# Substitutions in a nanobody against an Aeromonas helix-turn-helix protein

The starting design was a nanobody (VHH) that sat against a helix-turn-helix domain-containing protein from Aeromonas, using all three complementarity-determining regions (CDRs) and part of its framework. All structures and outcomes described here were predicted by computation, not measured in a laboratory.

Target sequence, possibly one domain of the protein: MKEETTMSDEEIYFPNEVIWLQFEQGLSLLAAWRGNRGLSQAELADRLGISLGELVVMEQPDYQLTRQQLALLAEALNIQHEHLTD

Starting design: QVQLQESGGGLVQPGGSLRLSCAASGFTLSGKASSWVRQAPGEGREWVSYITGRGSYKYYADSVKGRFTIARDNVKNTLYLLMDSLKSDDTAVYYCARAIPVRTPSGGTRNSTVWGQGTQVTVSS

A model of the two together, with the target as the first chain:
């Protein structure tokens, strides 16, 4: 189940925890969402069908997610693409 | 040296308006998310608003939705918080914040947060 309701307008729900994980803990946006969802890196990598090492690279703050990666991550994290767009 | 400097706070009556500014120096505000945070005396921090690096999406705490607007002027390298319909519960020190990627000694990157010094907003009749 999503923690947020599916949006029917332009407003995107953004949990306060995702914001403070980025700003207080220094996590990338992707890593902050994974933390909010309670997943280890290994668990998310498994959901994506990629290696742990690949996910670690994708979680670097300066990494640019591809369109395909965004789509897979949105599904795996049960969020919308816009939640990962920076 | 990277810095954020808030301004625009002050004393205002309930129902009034203020515009807070956050001027960035030593780095560019575009390209990474920026935030406004407030802290009232004796309370924890509350994340008030957030704008994405491209500015396509804006987020507001439920307590301020419909009353506050976040905006960024990339030419002036300045983040704004437009506050309308102010209430006494909005009294706090307001900070702007920006995550900046930095290299670690081990060769990777992590976010390090730049904070402003804060500007006081007081809503009182």
């Amino acid at each position: 189940m999503k923690e947020e309701t599916t949006m029917s307008d332009e407003e995107i729900y953004f949990p306060n925890e995702v914001i403070w994980l980025q700003f207080e803990q220094g996590l990338s946006l992707l890593a902050a969402w994974r933390g909010n969802r309670g997943l280890s890196q290994a668990e998310l990598a498994d959901r994506l069908g990629i290696s742990l090492g690949e996910l670690v690279v994708m979680e670097q703050p300066d990494y640019q997610l591809t369109r395909q990666q965004l789509a897979l991550l949105a599904e795996a994290l049960n969020i919308q693409h816009e939640h990962l767009t920076d | 040296q990277v810095q954020l400097q808030e301004s625009g706070g002050g004393l205002v009556q309930p129902g009034g308006s203020l515009r807070l500014s956050c001027a960035a120096s030593g780095f560019t505000l575009s390209g990474k998310a920026s935030s406004w945070v407030r802290q009232a005396p004796g309370e924890g921090r509350e994340w008030v608003s957030y704008i994405t690096g491209r500015g396509s999406y804006k987020y507001y705490a439920d307590s301020v939705k419909g009353r506050f607007t976040i905006a960024r002027d990339n030419v002036k390298n300045t983040l704004y918080l437009l506050m309308d319909s102010l209430k006494s519960d909005d009294t706090a020190v307001y900070y702007c914040a920006r995550a900046i990627p930095v290299r670690t000694p081990s060769g990777g990157t992590r976010n390090s947060t730049v904070w402003g010094q804060g500007t006081q907003v007081t809503v009182s009749s």

Residues are numbered sequentially along each chain, not by an antibody scheme. The target's Phe23, on a helix, was surrounded by binder Ser35, Trp47, Tyr50, Ala97 and Thr113, while binder Arg45 formed a salt bridge with target Glu24. CDR2 covered target Phe14 and Ile19 and reached Asp86. CDR3 met the target's loops at Gly26 and Leu27 and from Gln60 to Asp62.

Each variant was made from, and compared with, the working design, meaning the best design up to that point.

## 1. Serine 35 to asparagine and tyrosine 57 to histidine

Changing serine 35 to asparagine and tyrosine 57 to histidine gave a variant that ranked worse than the starting design. Ser35 in CDR1 had rested against target Phe23, and Tyr57 in CDR2 against target Ile12 and Glu82. The variant could not be placed reliably on the target, and neither substitution could be singled out. Both were discarded.

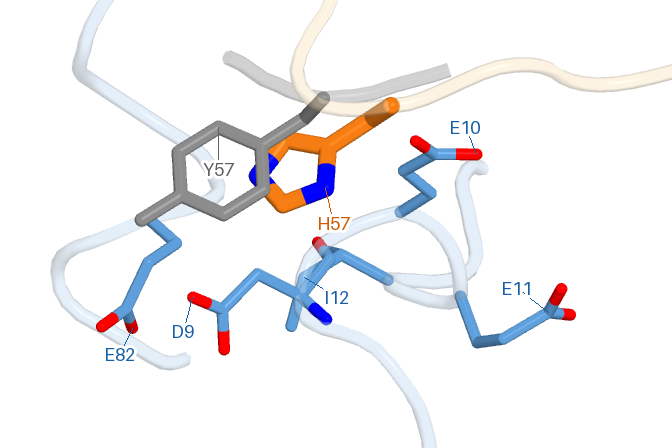
Tyrosine 57 to histidine, with the old side chain in gray, the new one in orange and target residues including Glu11, Ile12 and Glu82 in blue. Dashes in these pictures mark polar contacts in a single prediction; the discussion ignores those that don't recur across predictions.

## 2. Threonine 52 to tyrosine and proline 101 to tryptophan

With threonine 52 changed to tyrosine and proline 101 to tryptophan, the design ranked worse and was set aside. Thr52 in CDR2 had only grazed target Thr85 and Asp86, while Pro101 in CDR3 had lain against target Pro61. No dependable arrangement of the complex emerged. Either aromatic ring may have been too bulky for its site.

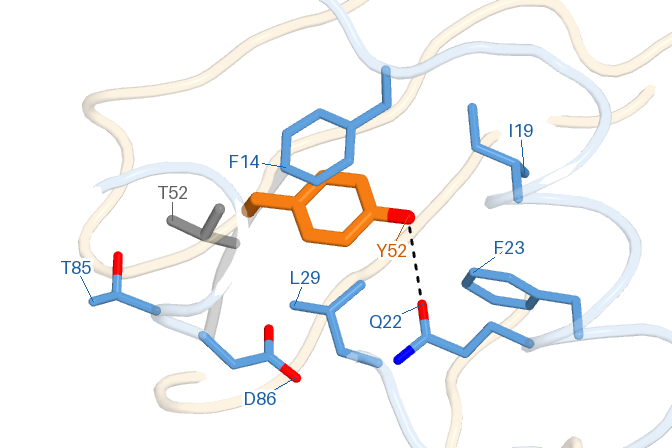
Threonine 52 to tyrosine, shown with target residues including Phe14, Thr85 and Asp86.

## 3. Serine 34 to leucine

Serine 34 to leucine, in CDR1, ranked about the same and was not kept. Both side chains made only marginal contact with target Phe23. Binder Thr52 and Ala99 gained packing against target Phe14 and Phe23, respectively, but binder Lys32 lost its hydrogen bond to the target's Pro61 backbone. These changes may have offset one another.

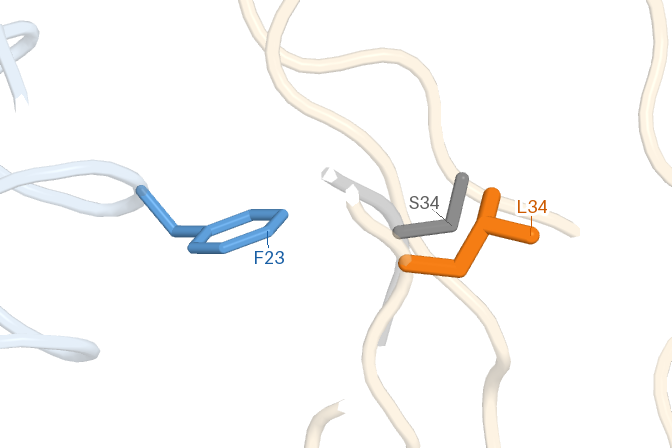
Serine 34 to leucine, shown with target Phe23.

## 4. Glycine 53 to lysine

The ranking was essentially unchanged by glycine 53 to lysine, in CDR2. Lys53 preserved the backbone hydrogen bond to target Asp86 and added a bond to the target's Pro61 backbone. Binder Thr52, Arg54 and Ser56 also gained bonds to Asp86, whereas binder Thr109 lost its bond to target Gln60 and its packing against Asp62. The added hydrogen bonds brought no net advantage, and glycine stayed.

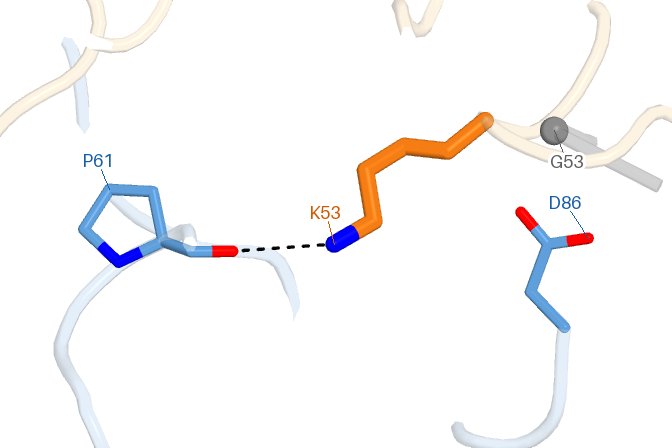
Glycine 53 to lysine, shown with target Pro61 and Asp86.

## 5. Serine 35 to tryptophan

A variant carrying serine 35 to tryptophan ranked level with the working design and was not retained. Serine had contacted only target Phe23, but the larger ring also reached Ile19 and Gln22. Binder Trp115 gained contact with Phe23, binder Tyr50 lost it, and binder Trp47 lost its packing against target Asn16. The site seemed to accommodate bulk by redistributing its packing.

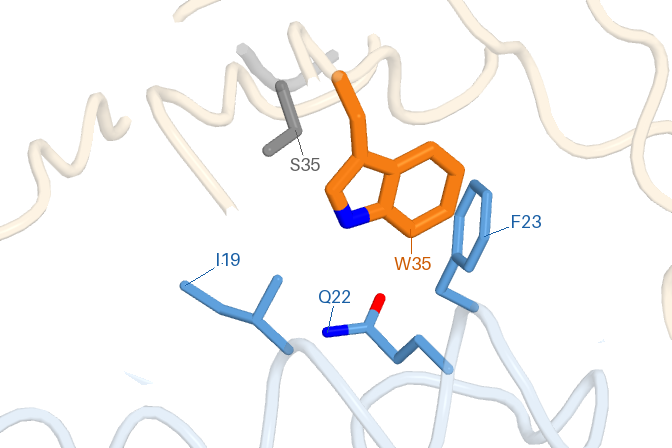
Serine 35 to tryptophan, shown with target Ile19, Gln22 and Phe23.

## 6. Serine 35 to asparagine and asparagine 111 to leucine

Together, serine 35 to asparagine and asparagine 111 to leucine ranked worse and were dropped. Ser35 had touched target Phe23, and Asn111 in CDR3 had packed against target Gly26 and Pro61 while hydrogen bonding to the Gly26 and Leu27 backbones. The variant's placement was too uncertain to assign contacts. Leucine's inability to form side-chain hydrogen bonds may have mattered, but Asn35, shared with variant 1, was also a possible cause.

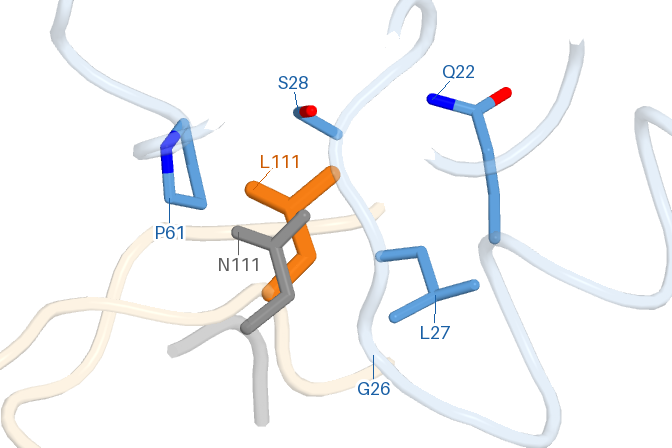
Asparagine 111 to leucine, shown with target residues including Gly26, Leu27 and Pro61.

## 7. Tyrosine 50 to leucine

Tyrosine 50 to leucine ranked worse, so tyrosine remained. This CDR2 residue had spanned target Phe14, Ile19 and Phe23 and hydrogen bonded to Gln22. With leucine, no convincing complex was predicted. The site probably suited tyrosine because it offers both a broad ring for the hydrophobic patch and a hydroxyl for the polar neighbor, neither of which leucine has.

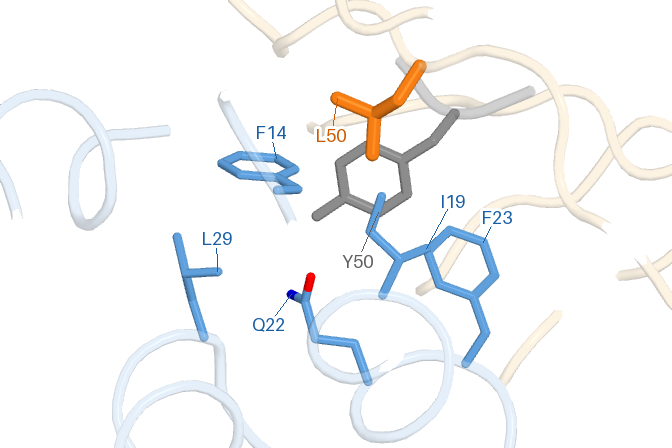
Tyrosine 50 to leucine, shown with target Phe14, Ile19, Gln22, Phe23 and Leu29.

## 8. Alanine 99 to leucine and glycine 108 to alanine

Changing alanine 99 to leucine and glycine 108 to alanine, both in CDR3, gave a variant that ranked far better and became the working design. Ala99 had scarcely reached target Phe23, whereas Leu99 packed against both Gln22 and Phe23. Binder position 108 only brushed target Gln60 before and after.

Among other adjustments, binder Trp47 gained a backbone hydrogen bond to target Asn16, and binder Thr109 replaced Pro101 against target Pro61. Better filling of the space beside Phe23 was a plausible explanation, although neither substitution was tested alone.

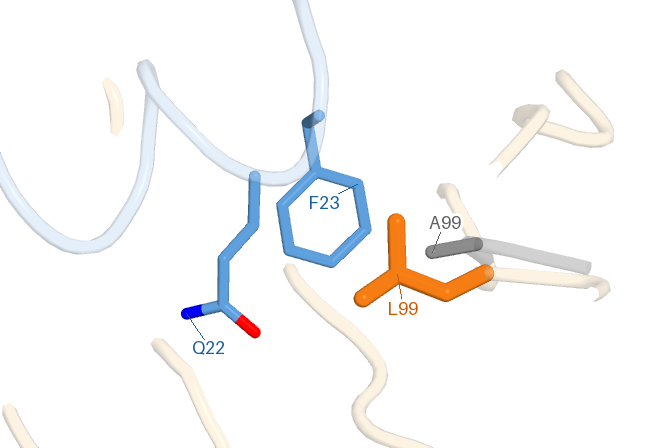
Alanine 99 to leucine, shown with target Gln22 and Phe23.

## 9. Tyrosine 59 to tryptophan and leucine 99 to phenylalanine

The combination of tyrosine 59 to tryptophan and leucine 99 to phenylalanine ranked far worse and was discarded. Tyr59 in CDR2 had lain against target Phe14 and His83, and Leu99 against target Gln22 and Phe23. The variant had no well-defined position on the target. Both substitutions enlarged side chains that were already in contact, so crowding at either site was possible.

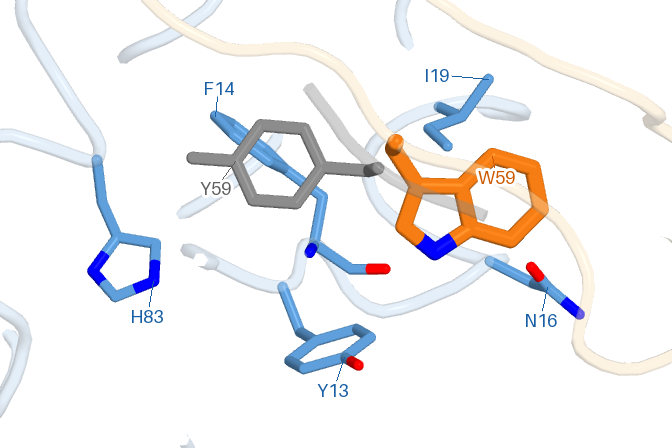
Tyrosine 59 to tryptophan, shown with target residues including Phe14, Ile19 and His83.

## 10. Serine 34 to threonine

Serine 34 to threonine left the ranking about where it was, and serine stayed. Despite its extra methyl group, Thr34 still only skimmed target Phe23. Binder Tyr57 and Tyr60 gained packing against target Ile12 and Glu11, respectively, while binder Trp47 lost its bond to target Asn16 and binder Thr113 its packing against Phe23.

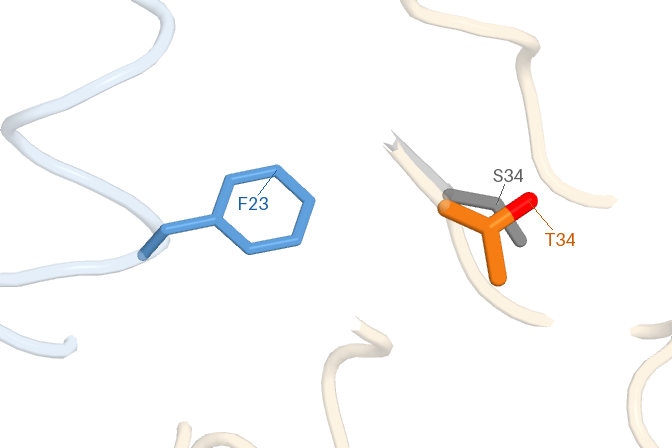
Serine 34 to threonine, shown with target Phe23.

## 11. Serine 34 to leucine and threonine 109 to tyrosine

When serine 34 to leucine was paired with threonine 109 to tyrosine, the variant ranked far worse and was not kept. Leu34 remained at the fringe of target Phe23. In CDR3, Tyr109 still contacted target Pro61 but lost threonine's packing and hydrogen bond with target Asp62. Since Leu34 alone had been neutral in the starting design, Tyr109 was the likelier cause, perhaps fitting poorly against this loop.

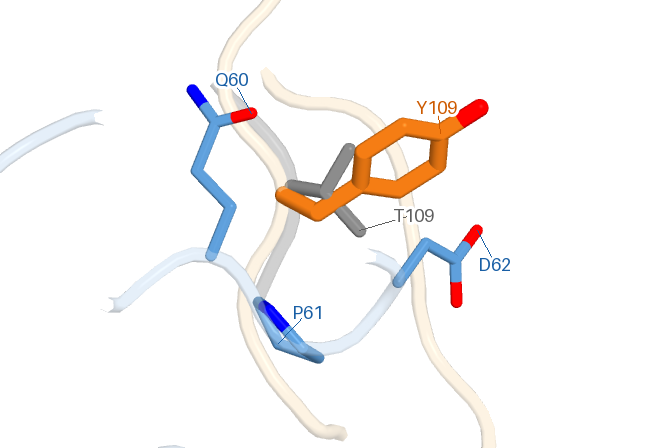
Threonine 109 to tyrosine, shown with target Gln60, Pro61 and Asp62 and with the old binder superimposed on the new pose.

## 12. Alanine 108 to serine

Alanine 108 to serine ranked on a par with the working design, which kept alanine. Either residue made only glancing contact with target Gln60, and the added hydroxyl found no partner on the target. Gains elsewhere, including a backbone hydrogen bond between binder Lys58 and target Glu10, came with the same losses seen in variant 10.

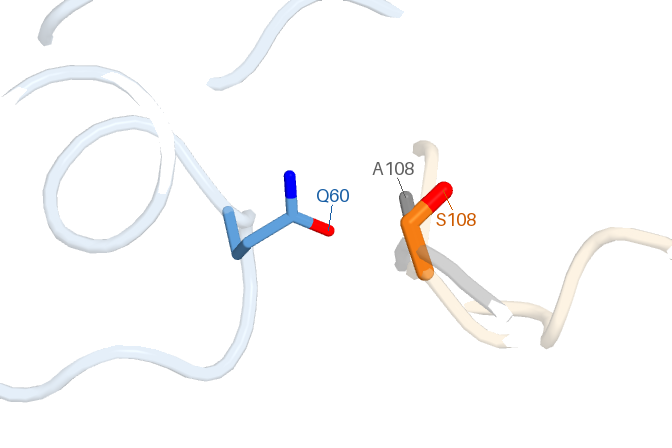
Alanine 108 to serine, shown with target Gln60 and with the old binder superimposed on the new pose.

## 13. Threonine 52 to asparagine

The design ranked better with threonine 52 changed to asparagine, and this substitution was carried forward. Asn52 retained threonine's packing against target Asp86 and added hydrogen bonds to the backbone and side chain of target Thr85. Its amide probably reached polar groups that the shorter threonine could not, outweighing the loss of packing between binder Thr113 and target Phe23.

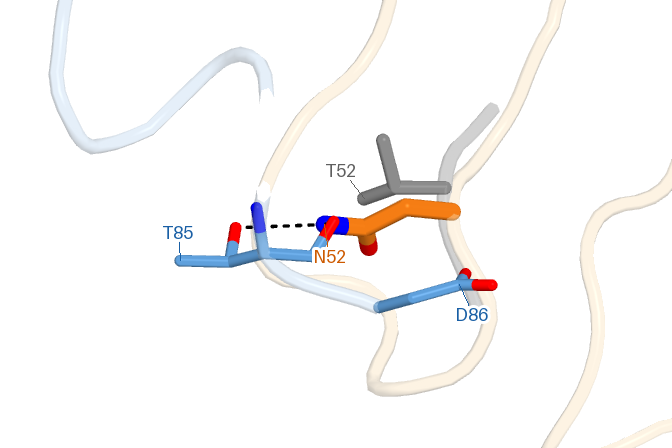
Threonine 52 to asparagine, shown with target Thr85 and Asp86.

## 14. Threonine 109 to serine

Threonine 109 to serine made no appreciable difference to the ranking and was not adopted. Thr109 had packed against target Pro61 and Asp62, whereas serine made only faint contact with these residues and Gln60. This suggested that close packing here was dispensable, at least with a small polar residue in place.

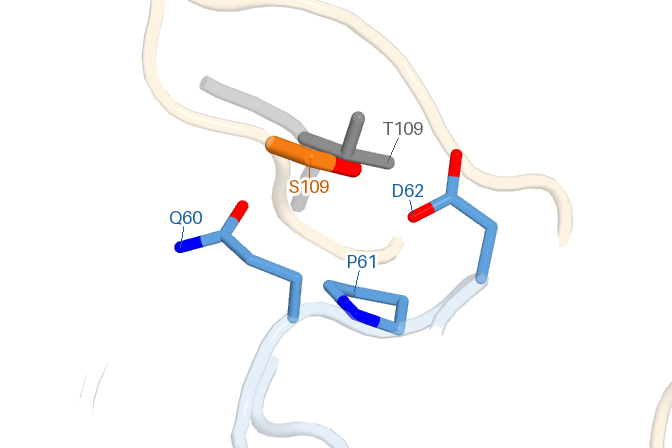
Threonine 109 to serine, shown with target Gln60, Pro61 and Asp62.

## 15. Lysine 32 to alanine and asparagine 52 to serine

Lysine 32 to alanine, combined with asparagine 52 to serine, ranked far worse, and both were dropped. In CDR1, Lys32 had hydrogen bonded to the target's Pro61 backbone, but alanine made no consistent contact. Ser52 bonded to target Asp86 and lacked asparagine's bonds to Thr85.

The binder shifted, with its Arg54 and Ser56 gaining bonds to Asp86 and its Tyr59 losing packing against target Phe14. Either shortened side chain may have removed an anchor that helped orient the nanobody.

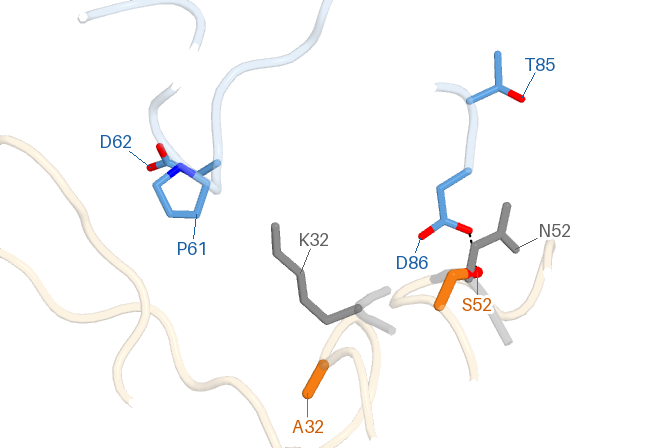
Asparagine 52 to serine and lysine 32 to alanine, shown with target Pro61, Asp62, Thr85 and Asp86.

## 16. Proline 101 to valine

Proline 101 to valine ranked better and was kept. In the working design, Pro101 had made little contact with target Pro61, whereas valine packed against it, suggesting a closer fit for the branched side chain. Binder Lys32 exchanged its bond to Pro61 for a salt bridge with target Asp86, and binder Arg54 settled against target Thr85. Binder Asn52 lost its bond to the Thr85 side chain, and binder Arg110 its bond to the target's Gln25 backbone.

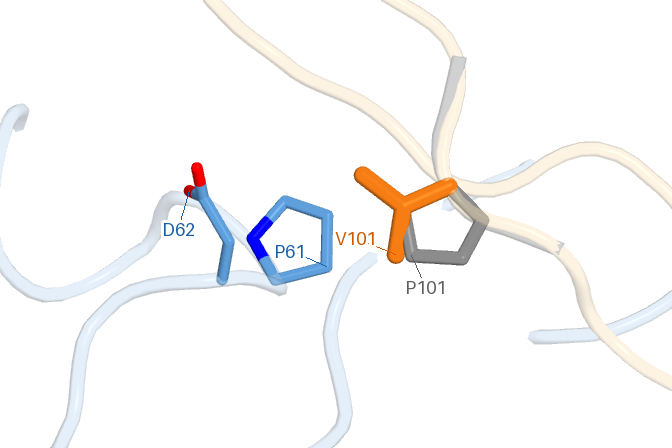
Proline 101 to valine, shown with target Pro61 and Asp62.

## The final design

Variant 16 was the best overall, ranking far better than the start, with a confidently predicted interface. It carried threonine 52 to asparagine, alanine 99 to leucine, proline 101 to valine and glycine 108 to alanine.

Final design: QVQLQESGGGLVQPGGSLRLSCAASGFTLSGKASSWVRQAPGEGREWVSYINGRGSYKYYADSVKGRFTIARDNVKNTLYLLMDSLKSDDTAVYYCARLIVVRTPSGATRNSTVWGQGTQVTVSS

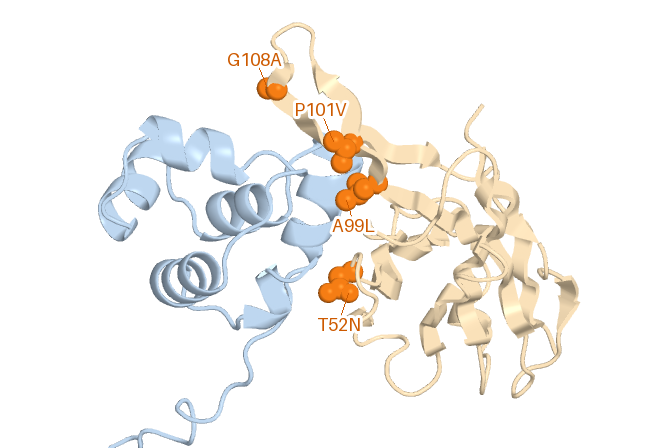
The whole final complex, with the target in pale blue, the binder in pale orange and side chains that differ from the start as orange spheres.

## What the predictions favored

The predictions favored close coverage of the target's hydrophobic Phe14, Ile19 and Phe23. The binder supplied this through aromatic residues at 47, 50, 57 and 59 and a medium-sized aliphatic residue, Leu99, introduced alongside Ala108. A compact hydrophobic valine at binder position 101 suited target Pro61.

Polar side chains with enough reach surrounded this core. Binder Asn52 bonded to target Thr85, binder Asn111 met the target backbone at Gly26 and Leu27, and binder Lys32 and Arg45 paired with the target's acidic Asp86 and Glu24, respectively.

The clearest binder substitution to avoid was tyrosine 50 to leucine. Pairs that introduced larger aromatics at 52, 59, 99, 101 or 109, included Asn35, or shortened both Lys32 and Asn52 were also disfavored, although individual contributions were not resolved. The single substitutions tried at 34, 35, 53, 108 and 109 changed little, even when they added contacts.